The target is bovine mitochondrial alpha-ketoglutarate-dependent dioxygenase alkB homolog 7, and the binder is an 80-residue minibinder.

Target sequence: AVLSRLQDAAVVRPGFLSTAEEETLSRELEPELRRRRYEYDHWDAAIHGFRETEKSRWSEASRAILRRVQAAAFGPGQTLLSSVHVLDLEPQGYIKPHVDSIKFCGSTIAGLSLLSPSVMRLVHTQEPGEWLELLLEPGSLYILRGSARYDFSHEILRDEESFFGERRIPRGRRISVICRSLPEGMGPGEPGQLPPAC

Starting design: SRDYYISYRREYRRDDFPDADSDEDFLRRAEAVFREIFEAARRSRGGRLEADEMRLYPPSSSGGSEDLRVRFEINFYYVN

Modelled complex:
């Protein structure tokens, strides 16, 4: 029961992107990202050692990739936010445990991981002795729905904690490209500030 | 060997089983509970991922038997 609920709710597709598709996205994103400085915020921020942008205009090659994400992760009745969140974590960067705001993010989160491997940890908000680890190799698609989206916090582990089980997963620079479903009751426009996601 | 990308984990504390007769009984009961979860996962098919086998990590304690805990995991692999 618990695990069958989670197997549909937390998905990792390793090798979702070809090497060429990874290169296409990285090449397109790098100029926008290089113009930004990494942010190192005070103690209460959820993300450390990062830079980000919201991107709604994409080359045709990148749009083709994003359509693959839509087909794989989102149902025919779901509308996606038109703006895609791009997050760049430096090797020492990390994301603290959080649950995405229902004000700014609907029921499905799907992200592409680029450049280096990382570990996403999901911890049940009511039962801290219950958790998942997701190994996100470059080219992976991850999907969070249902219980994984709402009942578990998620985080990207910092380098000194970066293990998948007993396997050391050294952190490097990581880019994530994050598509989200439209929050309930919101029209197809772009609402205000989007929360960080992994 | 298989490549795993999702790992499900549980940690049980001695206090989760207050009726256990001993630390050994606690460990046995915790394993039995987790084995039921594991067997249910093996019967369930979620897309292209299947449960492989459960693993037990050595029990640990920081301050005596009341802090005793045990950790289990299920690793999932892709089915072609």
């Amino acid at each position: 029961a618990v695990l069958s609920r989670l197997q549909d709710a937390a998905v990792v597709r390793p090798g979702f992107l070809s090497t060429a598709e990874e290169e296409t996205l990285s090449r397109e994103l790098e100029p926008e990202l290089r113009r930004r400085r990494y942010e190192y915020d005070h103690w209460d921020a959820a993300i450390h050692g990062f830079r980000e942008t919201e991107k709604s205009r994409w080359s045709e090659a990148s749009r083709a990739i994003l359509r693959r994400v839509q087909a794989a992760a989102f149902g025919p009745g779901q509308t996606l936010l038109s703006s895609v969140h791009v997050l760049d974590l430096e090797p020492q960067g990390y994301i603290k445990p959080h649950v995405d705001s229902i004000k700014f993010c609907g029921s499905t989160i799907a992200g592409l991981s680029l450049l280096s491997p990382s570990v996403m940890r999901l911890v049940h908000t009511q039962e801290p002795g219950e958790w998942l680890e997701l190994l996100l190799e470059p080219g992976s698609l991850y999907i969070l729905r249902g219980s994984a989206r709402y009942d578990f916090s998620h985080e990207i582990l910092r380098d000194e904690e970066s293990f998948f089980g007993e396997r050391r997963i050294p952190r490097g620079r990581r880019i994530s490209v994050i598509c989200r479903s439209l929050p309930e009751g919101m029209g197809p426009g772009e609402p205000g500030q989007l929360p960080p996601a992994c | 060997s298989r490549d795993y990308y999702i790992s499900y984990r549980r940690e049980y504390r001695r206090d989760d089983f207050p009726d256990a007769d001993s630390d050994e009984d606690f460990l046995r009961r915790a394993e039995a509970v987790f084995r039921e979860i594991f067997e249910a996962a093996r019967r369930s098919r979620g897309g292209r991922l299947e449960a492989d086998e459960m693993r037990l990590y050595p029990p640990s304690s920081s301050g005596g038997s009341e802090d005793l805990r045990v950790r289990f995991e299920i690793n999932f692999y892709y089915v072609n």

The site follows a target strand, E130 to L135, flanked by an N-terminal helix bearing L3, L6 and Q7 and by a loop from F164 to R167. The binder's first strand pairs with this edge through backbone hydrogen bonds. All structures and binding outcomes here are computed, and only experiments could confirm them.

## Variant 1: S44, Y57 and R71

Were the binder to take on S44->N, Y57->R and R71->N, predicted binding would stay about the same. N44 gains hydrogen bonds to target S4 and Q7, and R57 forms a salt bridge with target E166, but the shorter N71 nearly loses touch with target W131. Gains and losses may cancel. The start remains the working design.

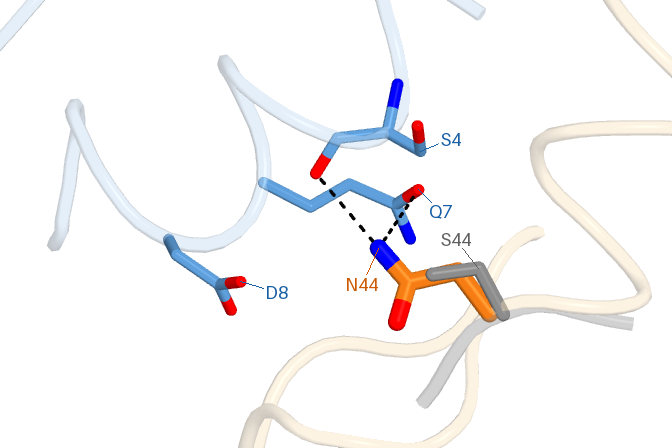
S44->N beside target S4, Q7 and D8, with the old side chain gray, the new one orange and target residues blue. In every panel, a dashed line is a polar contact in that particular model; the text goes by what most predictions agree on, which may be fewer bonds.

## Variant 2: Y8

Here's the takeaway for Y8->F: modelled binding holds steady. Without its hydroxyl, this first-strand ring loses a hydrogen bond to target E130 and contact with L6, yet still rests against target L3, E130 and L132. New salt bridges from binder R10 and R48 to target E130 and D8 may compensate. Y8 stays.

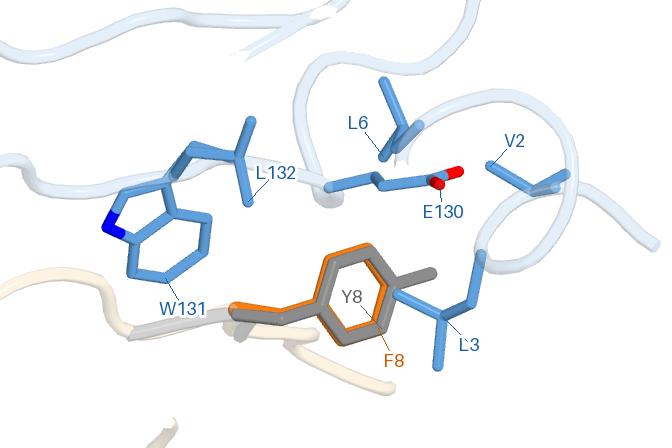
Y8->F among target L3, L6, E130 and L132.

## Variant 3: S7, R9 and G46

The changes are S7->R, R9->Q and G46->Y, and the computed verdict is stabilizing for binding. The salt bridge to target E133 moves from binder position 9 to 7, where arginine also reaches target G165. Both positions keep their backbone pairing. In a binder loop, Y46 lies against target D8, which glycine only grazes. Added contact surface may help, though no single change can be credited. All three enter the working design.

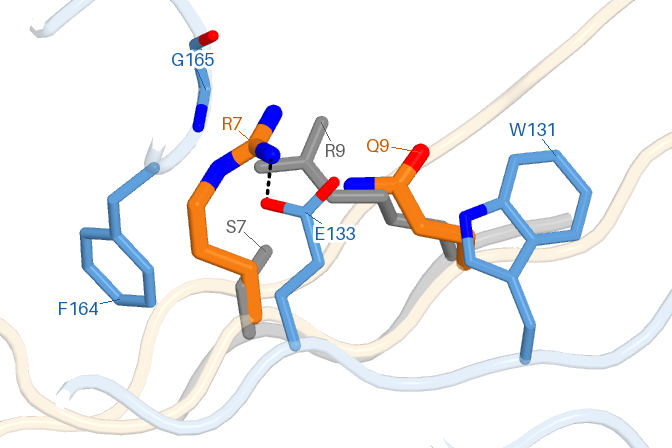
S7->R and R9->Q with target W131, E133, F164 and G165.

## Variant 4: R7, Q9 and Y46

With R7->S, Q9->H and Y46->E, the expected result would be no real change in binding. S7 gives up the salt bridge to target E133, H9 keeps glutamine's contact with target W131, and E46 brings a negative charge near target D8. A new salt bridge between binder R55 and target E166 may offset these costs. None is kept.

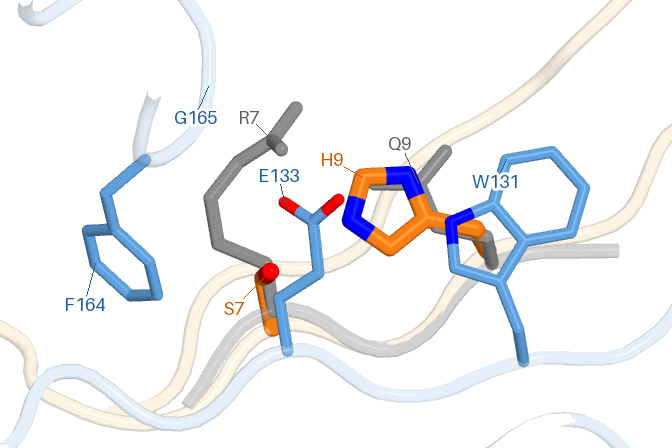
R7->S and Q9->H with target W131, E133, F164 and G165.

## Variant 5: D25

The takeaway for D25->E is that predicted binding improves. This position lies in the binder's helix, and neither acid makes lasting contact with the target, so the contacts do not explain the gain. Glutamate generally suits helices better than aspartate and might steady the fold. E25 is carried forward.

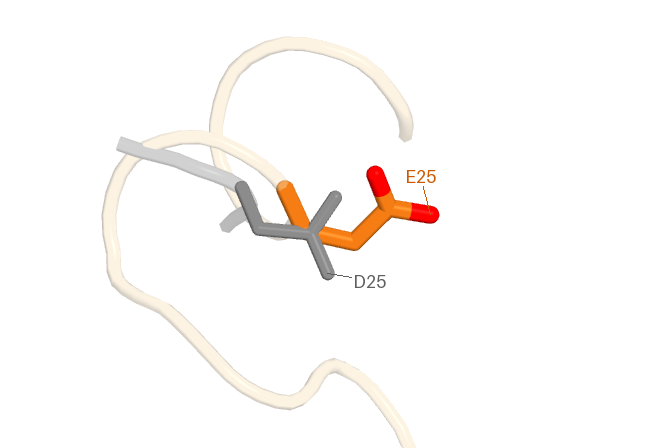
D25->E, with no target residue near enough to draw.

## Variant 6: Y5, R7 and F76

For Y5->K, R7->N and F76->S, the modelled verdict is slightly stabilizing for binding. K5 trades tyrosine's packing against target V12 and L135 for a salt bridge with E137. N7 keeps its backbone bond to target E133 but loses the charge pair. On the binder's third strand, S76 gives up phenylalanine's contacts with target L3 and Q7. Binder Y46 also gains a hydrogen bond to target R145. The source of the small gain is unclear, and all three changes join the working design.

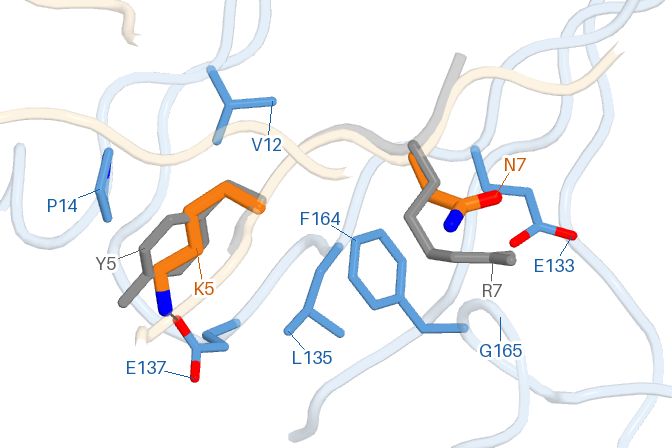
Y5->K and R7->N near target P14, E133, L135, E137 and F164.

## Variant 7: Y8, Q9 and S44

Were the binder to adopt Y8->F, Q9->R and S44->N, the result would be a predicted loss of binding strength. R9 forms a salt bridge with target E133, but F8 drops the hydrogen bond to target E130 and the contact with L6. N44 also loses the hydrogen bond that serine now makes to target Q7. These losses plausibly outweigh the new charge pairing. The working design stands.

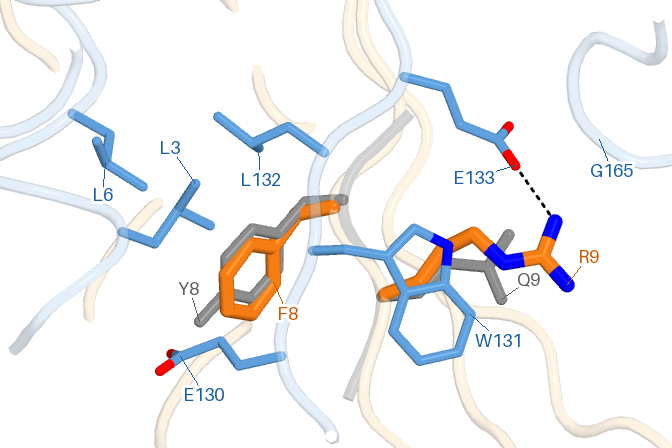
Y8->F and Q9->R with target L3, L6 and E130 to E133.

## Variant 8: D3, K5 and Y8

Here's the takeaway for D3->V, K5->Y and Y8->F: computed binding deteriorates. V3 removes a negative charge from a binder loop near target E137, and Y5 replaces the salt bridge to that glutamate with a hydrogen bond and packing. Neither looks costly. F8 again lacks the bond to target E130 and the contact with L6, making it a suspect, though this variant cannot isolate it. All three are set aside.

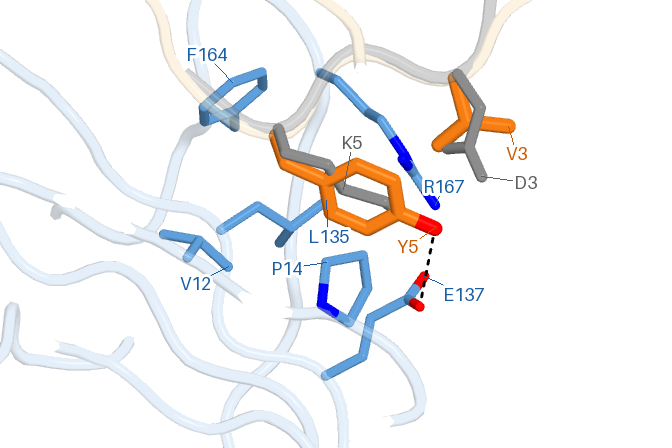
K5->Y and D3->V near target P14, L135, E137 and R167.

## Variant 9: K5

The change is K5->Y alone, and the predicted verdict is neutral for binding. Both residues touch target P14 and pair with the backbone of L135. Lysine meets target E137 with a charge, while tyrosine offers a hydrogen bond and broader packing, apparently an even exchange. This suggests that position 5 alone explains neither variant 6 nor variant 8. K5 stays.

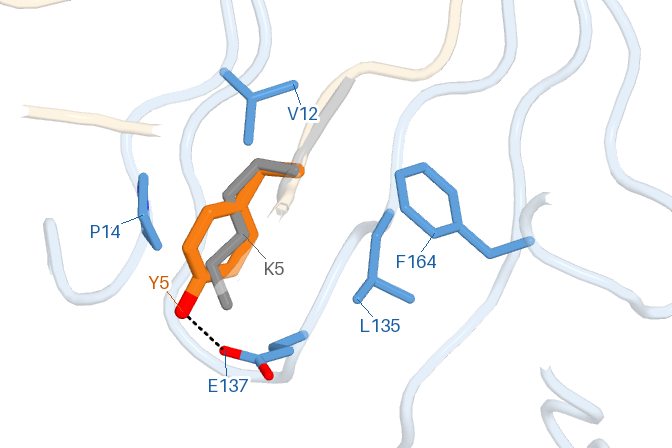
K5->Y beside target V12, P14, L135 and E137.

## Variant 10: R10, Y46 and I74

Taking on R10->L, Y46->I and I74->V would leave modelled binding about where it is. L10 still touches target E130, and V74, on the third strand, still meets target L3. I46 keeps the packing against target Q7 and D8 but cannot hydrogen-bond to R145. Preserved packing may be enough at these positions. The working design is unchanged.

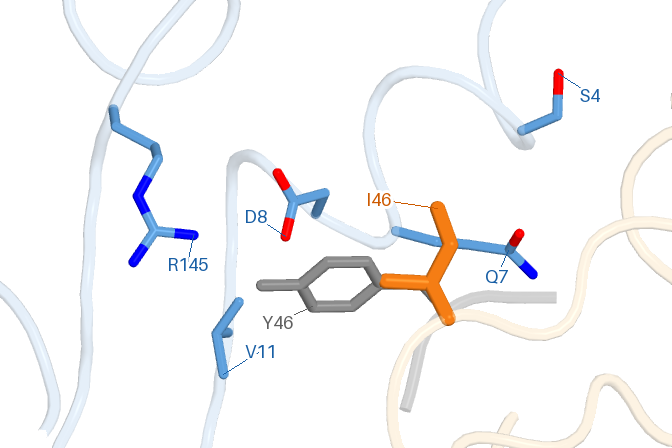
Y46->I with target Q7, D8, V11 and R145.

## Variant 11: Y8, R10 and S44

The takeaway for Y8->V, R10->L and S44->H is that predicted binding deteriorates sharply. No reliable bound arrangement emerges, so the new contacts cannot be read. In the working design, Y8 spans target L3, L6, E130 and L132, R10 touches target E130, and S44 bonds to target Q7. Since L10 is tolerated in variant 10, the small valine or the bulkier histidine is the likelier cause. None is adopted.

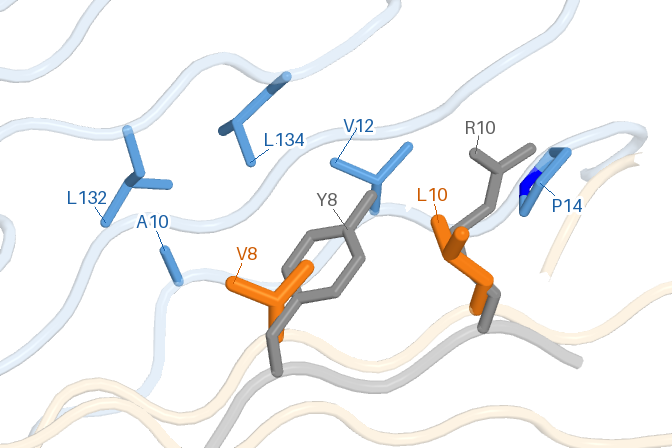
Y8->V and R10->L, with the old binder overlaid on the new pose, near target A10, V12, P14, L132 and L134.

## Variant 12: Q9

For Q9->R alone, the computed verdict is neutral for binding. Arginine keeps the backbone bond and packing with target W131 and adds a salt bridge to E133. Meanwhile, binder R55 loses its bridge to target E166, and binder Y46 its bond to target R145, perhaps cancelling the gain. Q9 remains in the working design.

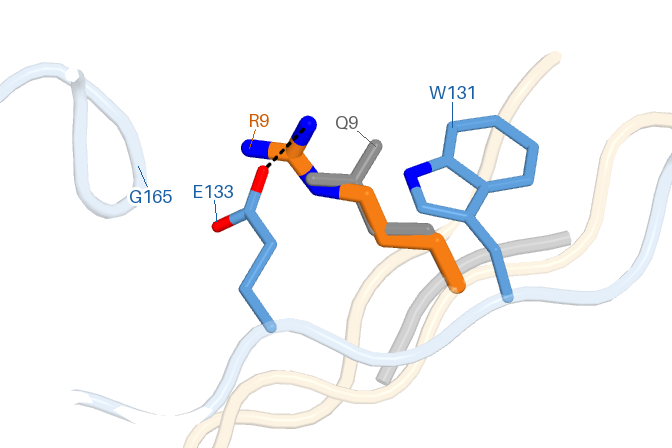
Q9->R beside target W131, E133 and G165.

## Variant 13: Y8

Were the working design to take on Y8->F alone, the result would be a large loss of predicted binding. The binder shifts to a different pose, where F8 touches only target E130, without the hydrogen bond or the contacts with target L3, L6 and L132. The same change is neutral in variant 2, so context matters. One possibility is that, with binder F76 no longer bracing the target helix, more depends on the tyrosine's hydrogen bond. Y8 is retained.

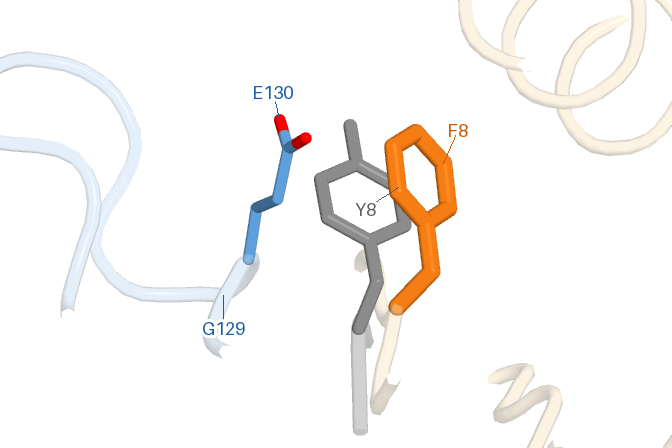
Y8->F, with the old binder overlaid on the new pose, near target G129 and E130.

## Variant 14: Q9

Here's the takeaway for Q9->H: modelled binding improves slightly. Histidine keeps glutamine's contacts with target W131 and adds packing and a hydrogen bond with E133, to which binder N7 also gains a hydrogen bond. A compact polar ring may suit this spot between an indole and a carboxylate. In variant 4, H9 has different neighbours and lacks that bond. H9 is carried forward.

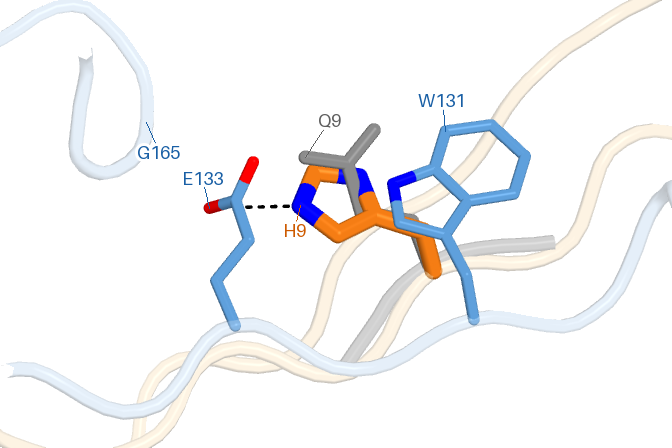
Q9->H beside target W131, E133 and G165.

## Variant 15: E11

The change is E11->T, and the predicted verdict is neutral for binding. Threonine preserves the first strand's backbone bond to target G129 but loses the packing against W131. Binder H9 also stops packing against target E133, while binder D3 gains a salt bridge with target R167, possibly balancing the losses. E11 stays.

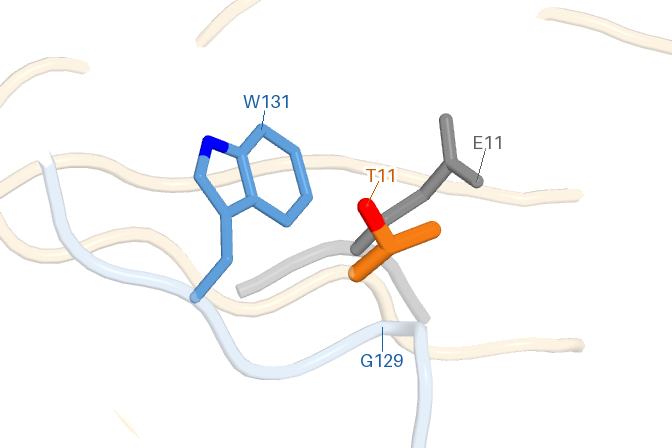
E11->T with target G129 and W131.

## The resulting design

The best design is variant 14, whose predicted binding is far better than the start's and whose interface is modelled with confidence. It carries Y5->K, S7->N, R9->H, D25->E, G46->Y and F76->S.

Final sequence: SRDYKINYHREYRRDDFPDADSDEEFLRRAEAVFREIFEAARRSRYGRLEADEMRLYPPSSSGGSEDLRVRFEINSYYVN

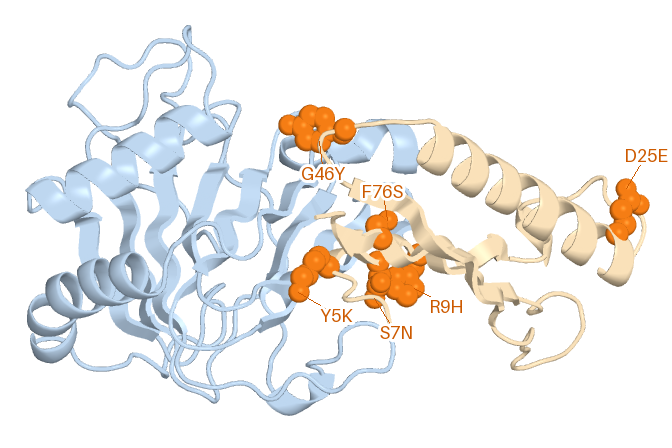
The whole final complex, with the target pale blue, the binder pale orange and side chains that differ from the start as orange spheres.

The predictions favor a binder strand whose positions 5, 7, 9 and 11 pair with the backbone of target L135, E133, W131 and G129. At its centre they favor tyrosine at position 8, with the ring against target L3, L6 and L132 and the hydroxyl bonded to E130. Histidine has a slight edge at binder position 9, between target W131 and E133. Position 5 accepts lysine or tyrosine opposite target E137, position 7 accommodates several polar side chains, and position 11 takes glutamate or threonine.

Beyond that strand, the predictions favor glutamate at binder position 25 and accept tyrosine or isoleucine at 46, against target Q7 and D8. Extra salt bridges do not reliably improve computed binding. The main thing to avoid is replacing binder Y8: even removing its hydroxyl, tolerated in the starting design, is predicted to be very costly once the surrounding interface has changed.